Target, an OsmC family protein from Limosilactobacillus: MGDSEWAIKNQAREHTFMCDTIKSDGQETGPNPVEYLTGAVNSCVTMSAGMVIKSHQLAIKNFHLTTSATTKDLGHSQSIVTKMHLQVAMDTDLSKEEQQSFVDHVLAVSTVYQTVAKAVAMTVTIAE

Starting nanobody, numbered sequentially along the chain: EVQLVESGGGLVQAGGSLRLSCVASGITRKRVFMAWYRQPPGNERDWVATIIGSRTNYADSVKGRFTVSRDNAKNTLYLQMNSLEPEDTATYYCWDVPHLIWGQGTLVTVSS

Here is the predicted structure of the unmutated complex.
């Protein structure tokens, strides 16, 4: 019985997506649960950024976000995500202060980010 | 805590002008990303103009007629409204975009 027996098929309305464990041979059929959590944060923040750019007609292109998570072993086969770091990049001639104000607003209106932030320590940097 | 107070609204005839002010109170040195919105009677709030740093952007319906500006020394955001039309009738709000802070609004009524 292969590791595919631990693969989980999820359905959201008519869409399906696979979740799996990390495998030593690299044959997993999808991201693991923590990767889906970081992916949800990425997706919400990126979509919020697109909407803010459009709503205010900002001169920002190629918004890109990378999110990483840190887990802590609690013992007894328990663990938790304690931290997430978001690294933001964008093409713009806005100053760093102006970019930070834009990012602050994007985060403030991101439902998934704001929800996760109630339980997870969040840090955000803007790449140079 | 920062509070925003709009003023300068009133009744004006079509073709007239008004200047709205939005004064920020509280401890803040840099209000980099600000906007004006308006809510016509019985309708949703609509975006009017944005200022981020020295850059300004306008909704198509007001472009060329409205000008947003800022006096950092007075911690005040302005909206100069020229060539007003009855369709500009609304309550006008200033918005501190990253902090999600709205003012209480100032009513502008443009009569035909």
């Amino acid at each position: 019985m292969g590791d595919s027996e631990w693969a989980i098929k999820n359905q959201a309305r008519e869409h399906t997506f696979m979740c799996d464990t990390i495998k030593s041979d690299g044959q997993e059929t999808g991201p693991n649960p923590v990767e889906y959590l970081t992916g949800a944060v990425n997706s919400c923040v990126t979509m919020s950024a697109g909407m803010v750019i459009k709503s205010h007609q900002l001169a920002i292109k190629n918004f890109h976000l990378t999110t990483s998570a840190t887990t802590k072993d609690l013992g007894h086969s328990q663990s938790i995500v304690t931290k997430m770091h978001l690294q933001v990049a964008m093409d713009t001639d806005l100053s760093k202060e102006e970019q930070q104000s834009f990012v602050d607003h994007v985060l403030a209106v991101s439902t998934v980010y704001q929800t996760v932030a109630k339980a997870v320590a969040m840090t955000v940097t803007i790449a140079e | 805590e920062v509070q925003l107070v709009e003023s300068g609204g009133g009744l004006v005839q079509a073709g007239g002008s008004l200047r709205l002010s939005c004064v920020a109170s509280g401890i803040t040195r840099k209000r980099v990303f600000m906007a004006w919105y308006r809510q016509p009677p019985g309708n949703e709030r609509d975006w009017v103009a944005t200022i981020i740093g020295s850059r300004t952007n306008y909704a198509d319906s007001v472009k060329g007629r409205f000008t947003v500006s800022r006096d950092n020394a007075k911690n005040t955001l302005y909206l100069q409204m020229n060539s007003l039309e009855p369709e500009d009738t609304a309550t006008y709000y200033c918005w501190d975009v990253p902090h999600l802070i709205w003012g209480q609004g100032t009513l502008v009524t443009v009569s035909s």

All structures and binding outcomes described here were computed, not measured.

## Step 1: F33->H + T50->I

In the starting design, which served as the template, CDR1 residue F33 lay against the target's V52, H56, L58, S101 and F102. T50, in CDR2, touched and hydrogen-bonded to target H56. The variant ranked far lower and had no reliable docked structure. Histidine is more polar than phenylalanine and isoleucine lacks threonine's hydroxyl, so either could have disturbed the fit around target H56.

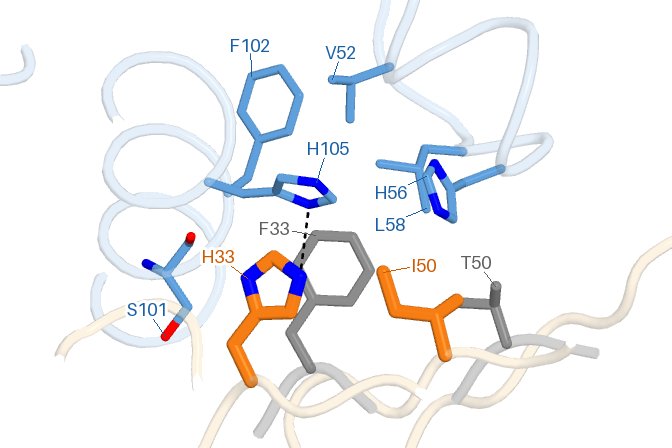
F33->H + T50->I near target V52, H56, L58 and F102, with old side chains in gray, new ones in orange and target residues in blue. Only one of the repeated predictions is pictured each time, with dashes for its possible hydrogen bonds; the discussion ignores those that don't recur across predictions.

## Step 2: G53->R + V97->Y

Binder G53 (CDR2) only grazed target E98, while V97 (CDR3) met target H105 through packing and a backbone hydrogen bond. The pair was predicted to destabilize the complex severely. No convincing binding mode emerged, perhaps because one or both of the much larger side chains lacked room.

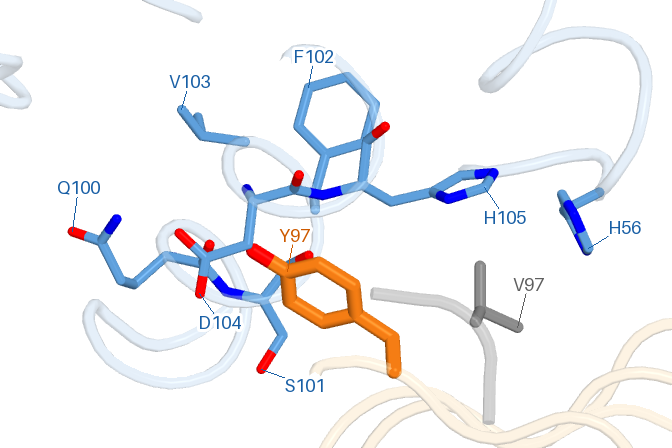
V97->Y, overlaid on the template's pose, near target S101, F102, D104 and H105.

## Step 3: G53->I + Y58->W

Both CDR2 residues were marginal contacts, G53 with target E98 and Y58 with target Q57. This design ranked lower. W58 stayed peripheral, while I53 pressed against target E97 and E98. Despite small gains elsewhere, binder K30 and V32 lost their hold on target E97, including K30's salt bridge. Bulk at position 53 may have displaced these CDR1 neighbors.

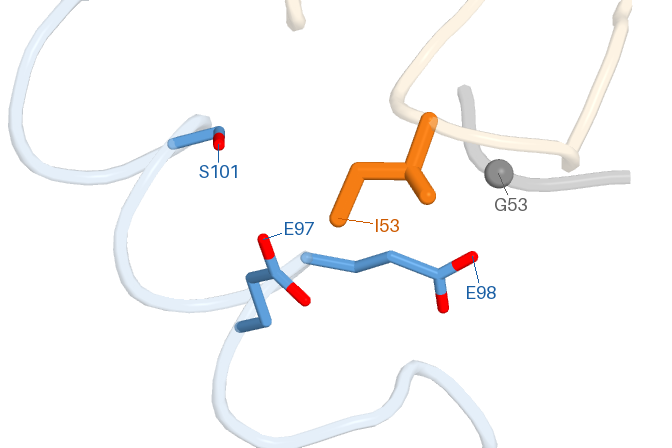
G53->I beside target E97, E98 and S101.

## Step 4: K30->R + I52->K + R55->H

Binder K30 and R55 formed salt bridges with target E97 and D93, respectively. R55 also touched target L94, and I52 rested on target L94 and E98. The triple mutant ranked much lower and could not be placed with confidence. Arginine preserves the charge at position 30, so a likelier cause was putting a charged lysine against a leucine, although histidine at 55 may have contributed.

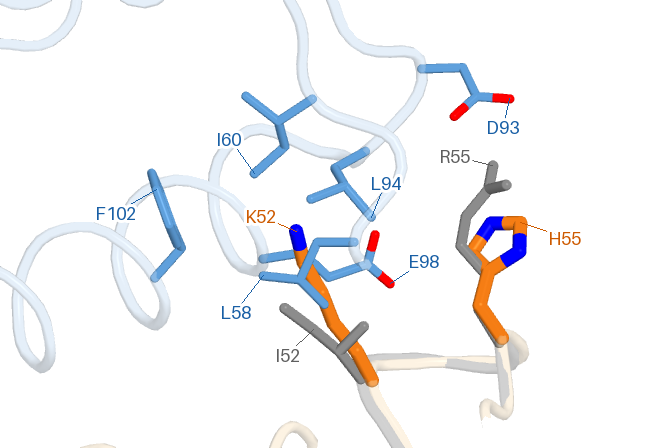
I52->K + R55->H, overlaid on the template's pose, near target L58, D93, L94 and E98.

## Step 5: F33->G + G53->E + N57->A

Binder F33 covered the patch around target F102, G53 sat near target E98, and N57 (CDR2) hydrogen-bonded to the backbone of target H56 while touching Q57. A large destabilization was predicted, with no dependable pose. Each mutation had a plausible cost: removing the ring, setting one acid beside another, or deleting a hydrogen-bonding group.

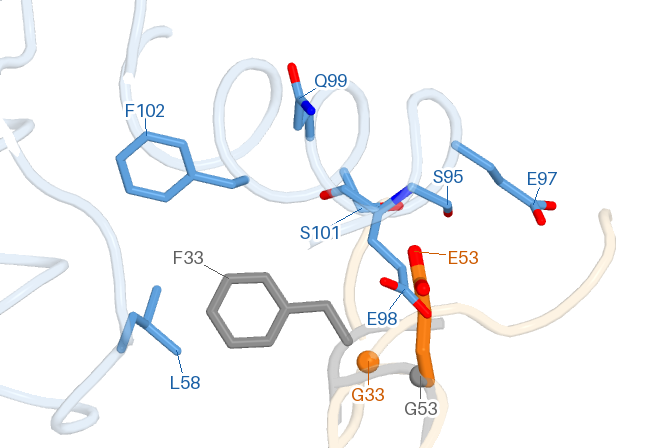
F33->G + G53->E, overlaid on the template's pose, near target L58, E97, E98 and F102.

## Step 6: I52->L + P98->T

Binder I52 contacted target L94 and E98, and P98 (CDR3) leaned on target H105. The ranking hardly moved, and the template was kept. L52 retained both partners and also reached target L58, whereas T98 only brushed the nearby helix. With minor contacts gained and lost elsewhere, the effects may have cancelled or simply been small.

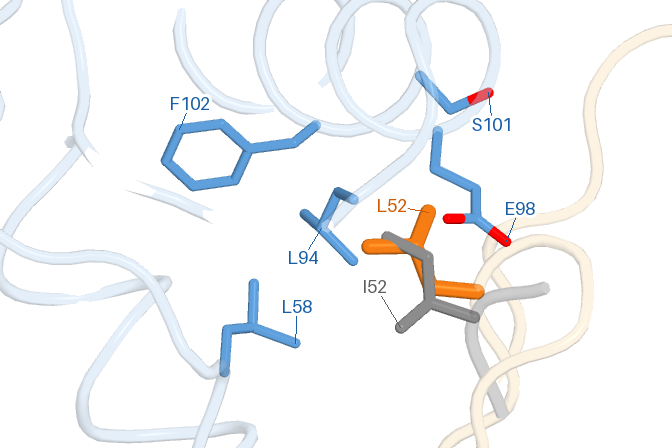
I52->L among target L58, L94, E98 and F102.

## Step 7: V32->I + I52->L + N57->S

Binder V32 (CDR1) lay along target E97, E98 and S101, I52 touched target L94 and E98, and N57 bonded to the backbone of target H56. Together the mutations were predicted to stabilize the complex, and this design became the template.

I32 kept the same partners with a slightly larger side chain, L52 again reached target L58, and S57 preserved the backbone hydrogen bond. Closer nonpolar packing is a reasonable explanation. However, I52->L had brought no net gain alongside P98->T, so it cannot take the credit alone.

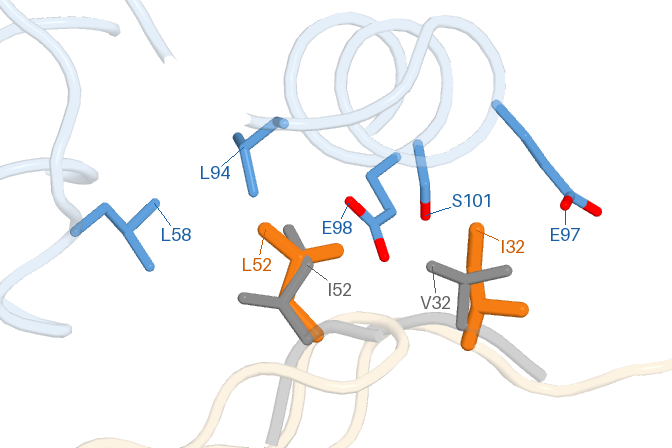
I52->L + V32->I beside target L58, L94, E97, E98 and S101.

## Step 8: L52->T + L100->R

Binder L52 spanned target L58, L94 and E98, and L100 (CDR3) had touched target A108 in the starting design. The variant fell far below the template, and its docking was uncertain. Threonine is shorter and more polar than leucine and probably suited the two target leucines poorly, though the arginine may share the blame.

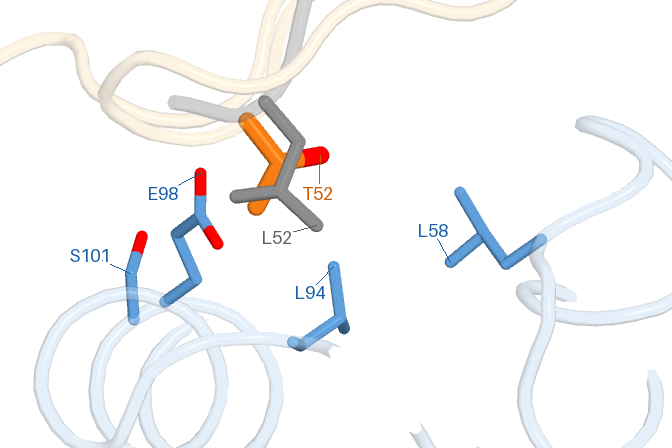
L52->T near target L58, L94 and E98.

## Step 9: F33->W + Y58->N

In this template, binder F33 contacted target H56, S101, F102 and H105, while Y58 scarcely reached target Q57. The mutations were predicted to destabilize the complex. Yet W33 added target V52 and L58 to its partners, framework residue Y37 gained a hydrogen bond to target H56, and N58 remained marginal. Binder L100 did lose target A108, but the contacts offer no clear explanation. A larger ring can touch more residues without fitting better.

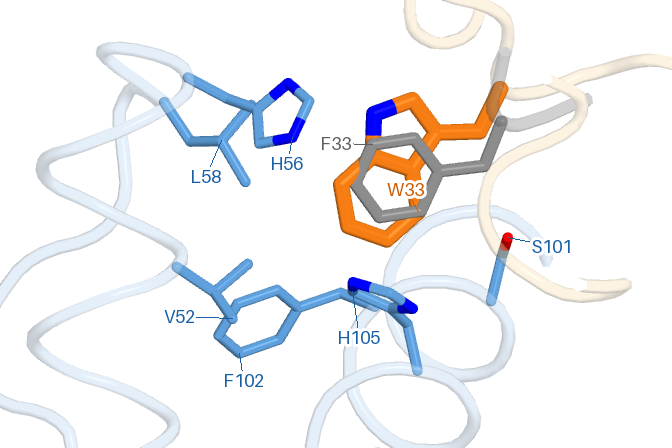
F33->W among target V52, H56, L58, F102 and H105.

## Step 10: R29->G + P98->N

Binder R29 (CDR1) had no lasting contact with the target, and P98 rested on target H105. This variant ranked higher and took over as the template. N98 hydrogen-bonded to target S101, which proline's side chain cannot do, and binder K30 regained its packing on target E97. G29 touched nothing consistently, but may have helped by letting its loop adjust.

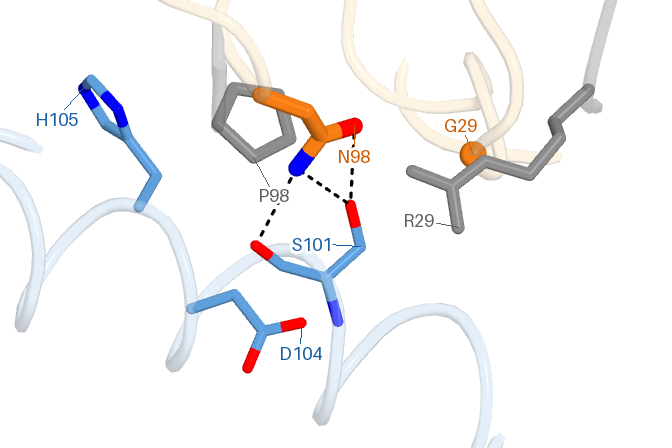
P98->N + R29->G, shown with target S101, D104 and H105.

## Step 11: G53->V + R55->L

Binder G53 still just skimmed target E98. R55 (CDR2) lay on target D93 and L94, holding D93 by a salt bridge and a backbone hydrogen bond. The ranking dropped sharply. L55 gave up those contacts, making only a backbone hydrogen bond to target E98. V53 pushed against target E97 and E98, and binder K30 and I32 lost E97. This echoed step 3, again suggesting that a branched side chain at 53 crowds CDR1.

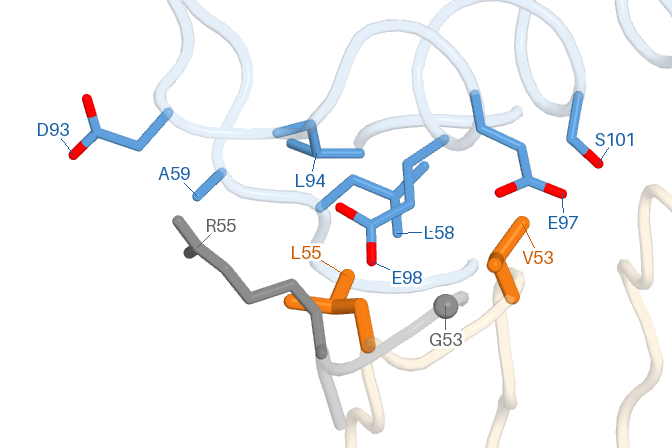
R55->L + G53->V near target D93, L94, E97 and E98.

## Step 12: I32->N + F33->R + S57->L

Binder I32 lay along target E97, E98 and S101, F33 met target V52, H56, F102 and H105, and S57 bonded to the backbone of target H56. The combination was predicted to be strongly destabilizing and gave no trustworthy pose. It made two nonpolar contacts polar and one polar contact nonpolar, so all three sites may have been mismatched.

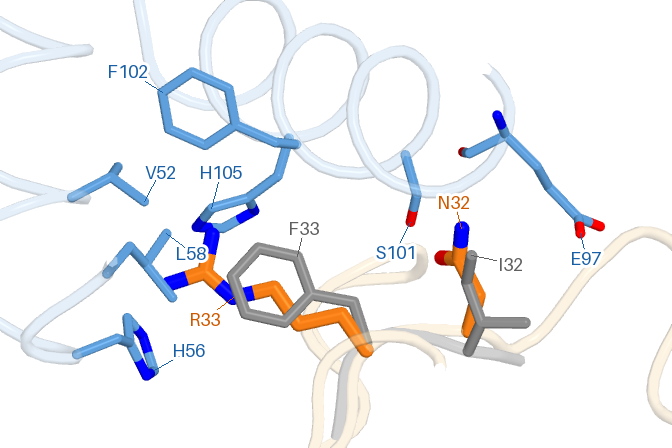
F33->R + I32->N, overlaid on the template's pose, near target V52, H56, E97 and F102.

## Step 13: K30->N + F33->S

Binder K30 paired with target E97, and F33 sat among target V52, H56, F102 and H105. Far lower in rank, the variant had no well-defined position on the target. Asparagine cannot form a salt bridge, and serine would probably leave much of the ring's space empty.

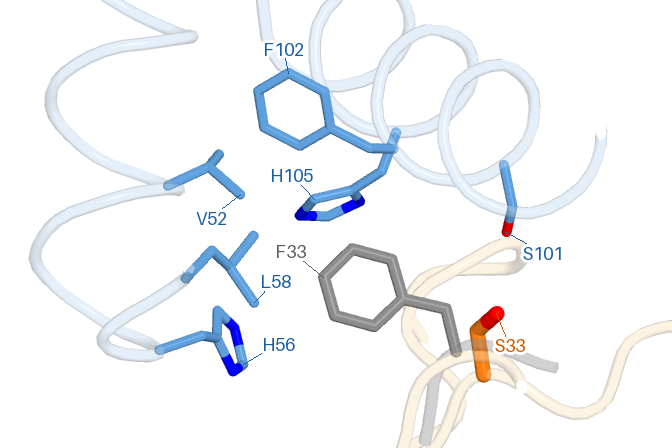
F33->S, overlaid on the template's pose, near target V52, H56, F102 and H105.

## Step 14: R55->N + N98->G

Binder R55 engaged target D93 and L94, and N98 hydrogen-bonded to target S101. Predicted stability was essentially unchanged, so the template stayed. N55 kept target L94 and found a hydrogen bond to target E98, while G98 made no persistent contact. Neither the D93 salt bridge nor the S101 bond appeared indispensable, perhaps because the new bond compensated.

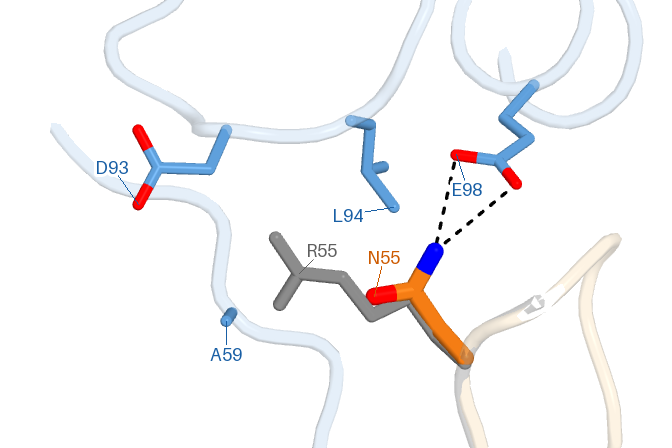
R55->N near target D93, L94 and E98.

## Step 15: F33->H + V97->Q

Binder F33 and V97 both touched target H105, with F33 also contacting target V52, H56 and F102. The design ranked much lower and yielded no credible pose. As in step 1, histidine may have been too polar for the phenylalanine's site. Glutamine also brought a longer, polar side chain to a spot occupied by a compact valine.

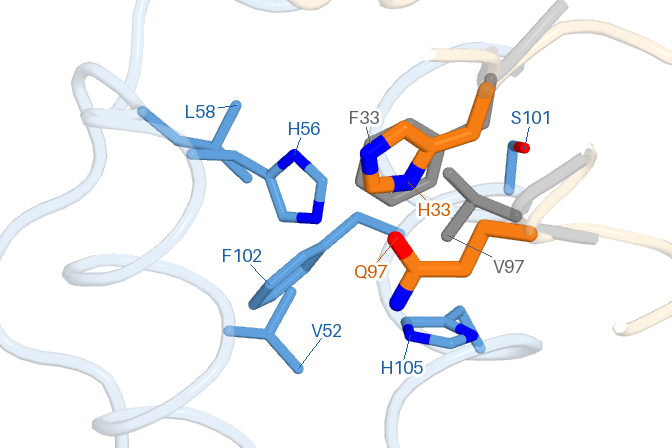
F33->H + V97->Q, overlaid on the template's pose, near target H56, F102 and H105.

## Step 16: G53->N + N98->S

Binder G53 sat at the edge of target E98, and N98 bonded to target S101. These mutations were predicted to destabilize the complex. N53 touched and hydrogen-bonded to target E98, but binder S54 lost its backbone bond to that residue, and L52 lost target L58. S98 barely reached target S101. Since losing the N98 bond was tolerated in step 14, disturbance of CDR2 by position 53 seems the likelier cause.

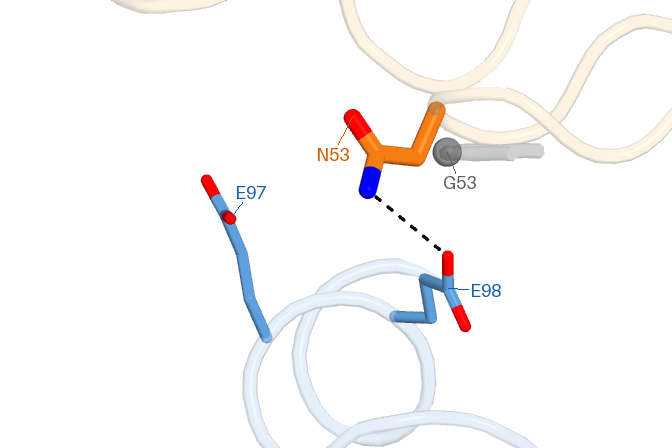
G53->N beside target E97 and E98.

## Step 17: S57->T + L100->D

Binder S57 bonded to the backbone of target H56 and touched Q57, while L100 by now only grazed target H105, A108 and V109. The variant ranked higher and became the new template.

T57 kept both contacts while adding a methyl group, and D100 had no stable partner. Binder W95 and N98 gained packing on target H105 and S101, respectively, although V97 lost its backbone bond to target H105. A snugger fit at 57 or a resettled CDR3 could explain the gain.

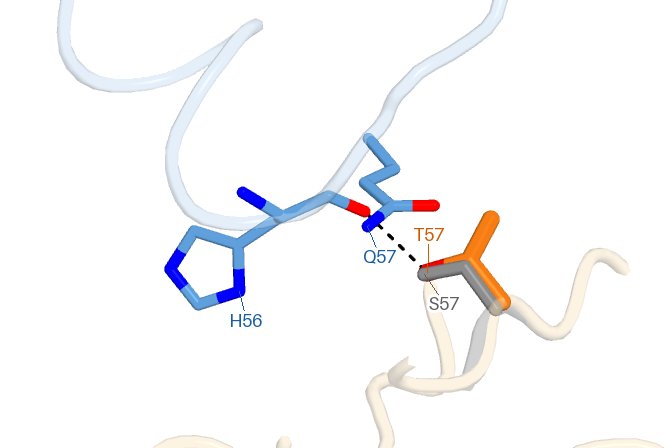
S57->T beside target H56 and Q57.

## What the predictions favor

The best design came from step 17 and carried R29->G + V32->I + I52->L + N57->T + P98->N + L100->D. It ranked far higher than the starting nanobody, with a confidently predicted interface.

Final sequence: EVQLVESGGGLVQAGGSLRLSCVASGITGKRIFMAWYRQPPGNERDWVATILGSRTTYADSVKGRFTVSRDNAKNTLYLQMNSLEPEDTATYYCWDVNHDIWGQGTLVTVSS

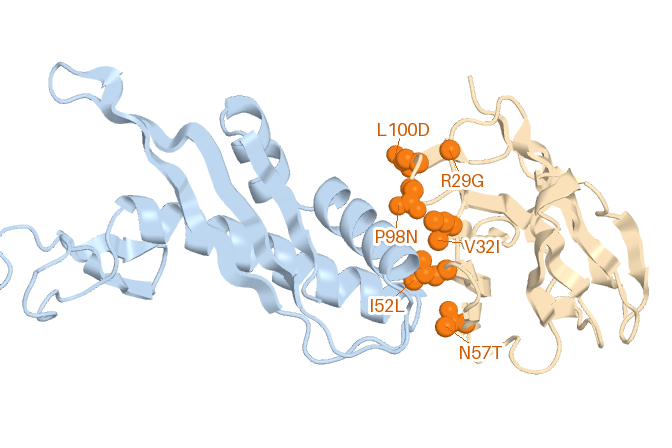
The whole final complex, with the target in pale blue, the binder in pale orange and side chains that differ from the start as orange spheres.

Because mutations always came in groups, preferences at single positions are inferences. The predictions favor a nonpolar core: phenylalanine at binder position 33 against target V52, H56, F102 and H105, leucine or isoleucine at 52 against target L94, and isoleucine or valine at 32 along target E97, E98 and S101. Binder W47 covers target H56 and Q57, while W95 and V97 cover target H105.

Around this core, they favor small hydrogen-bonding side chains at binder positions 50 and 57, facing target H56, with threonine at both in the best design. The acidic edge of the target suits K30 opposite E97, and arginine or asparagine at binder position 55; in the final model, R55 formed its salt bridge with target E98 rather than D93. Binder positions 29, 98 and 100 appear more forgiving.

The predictions argue against replacing binder F33 or V97, placing a polar residue at 52, or adding any of the tested side chains to G53. Every variant that did so ranked lower, even when it made new contacts.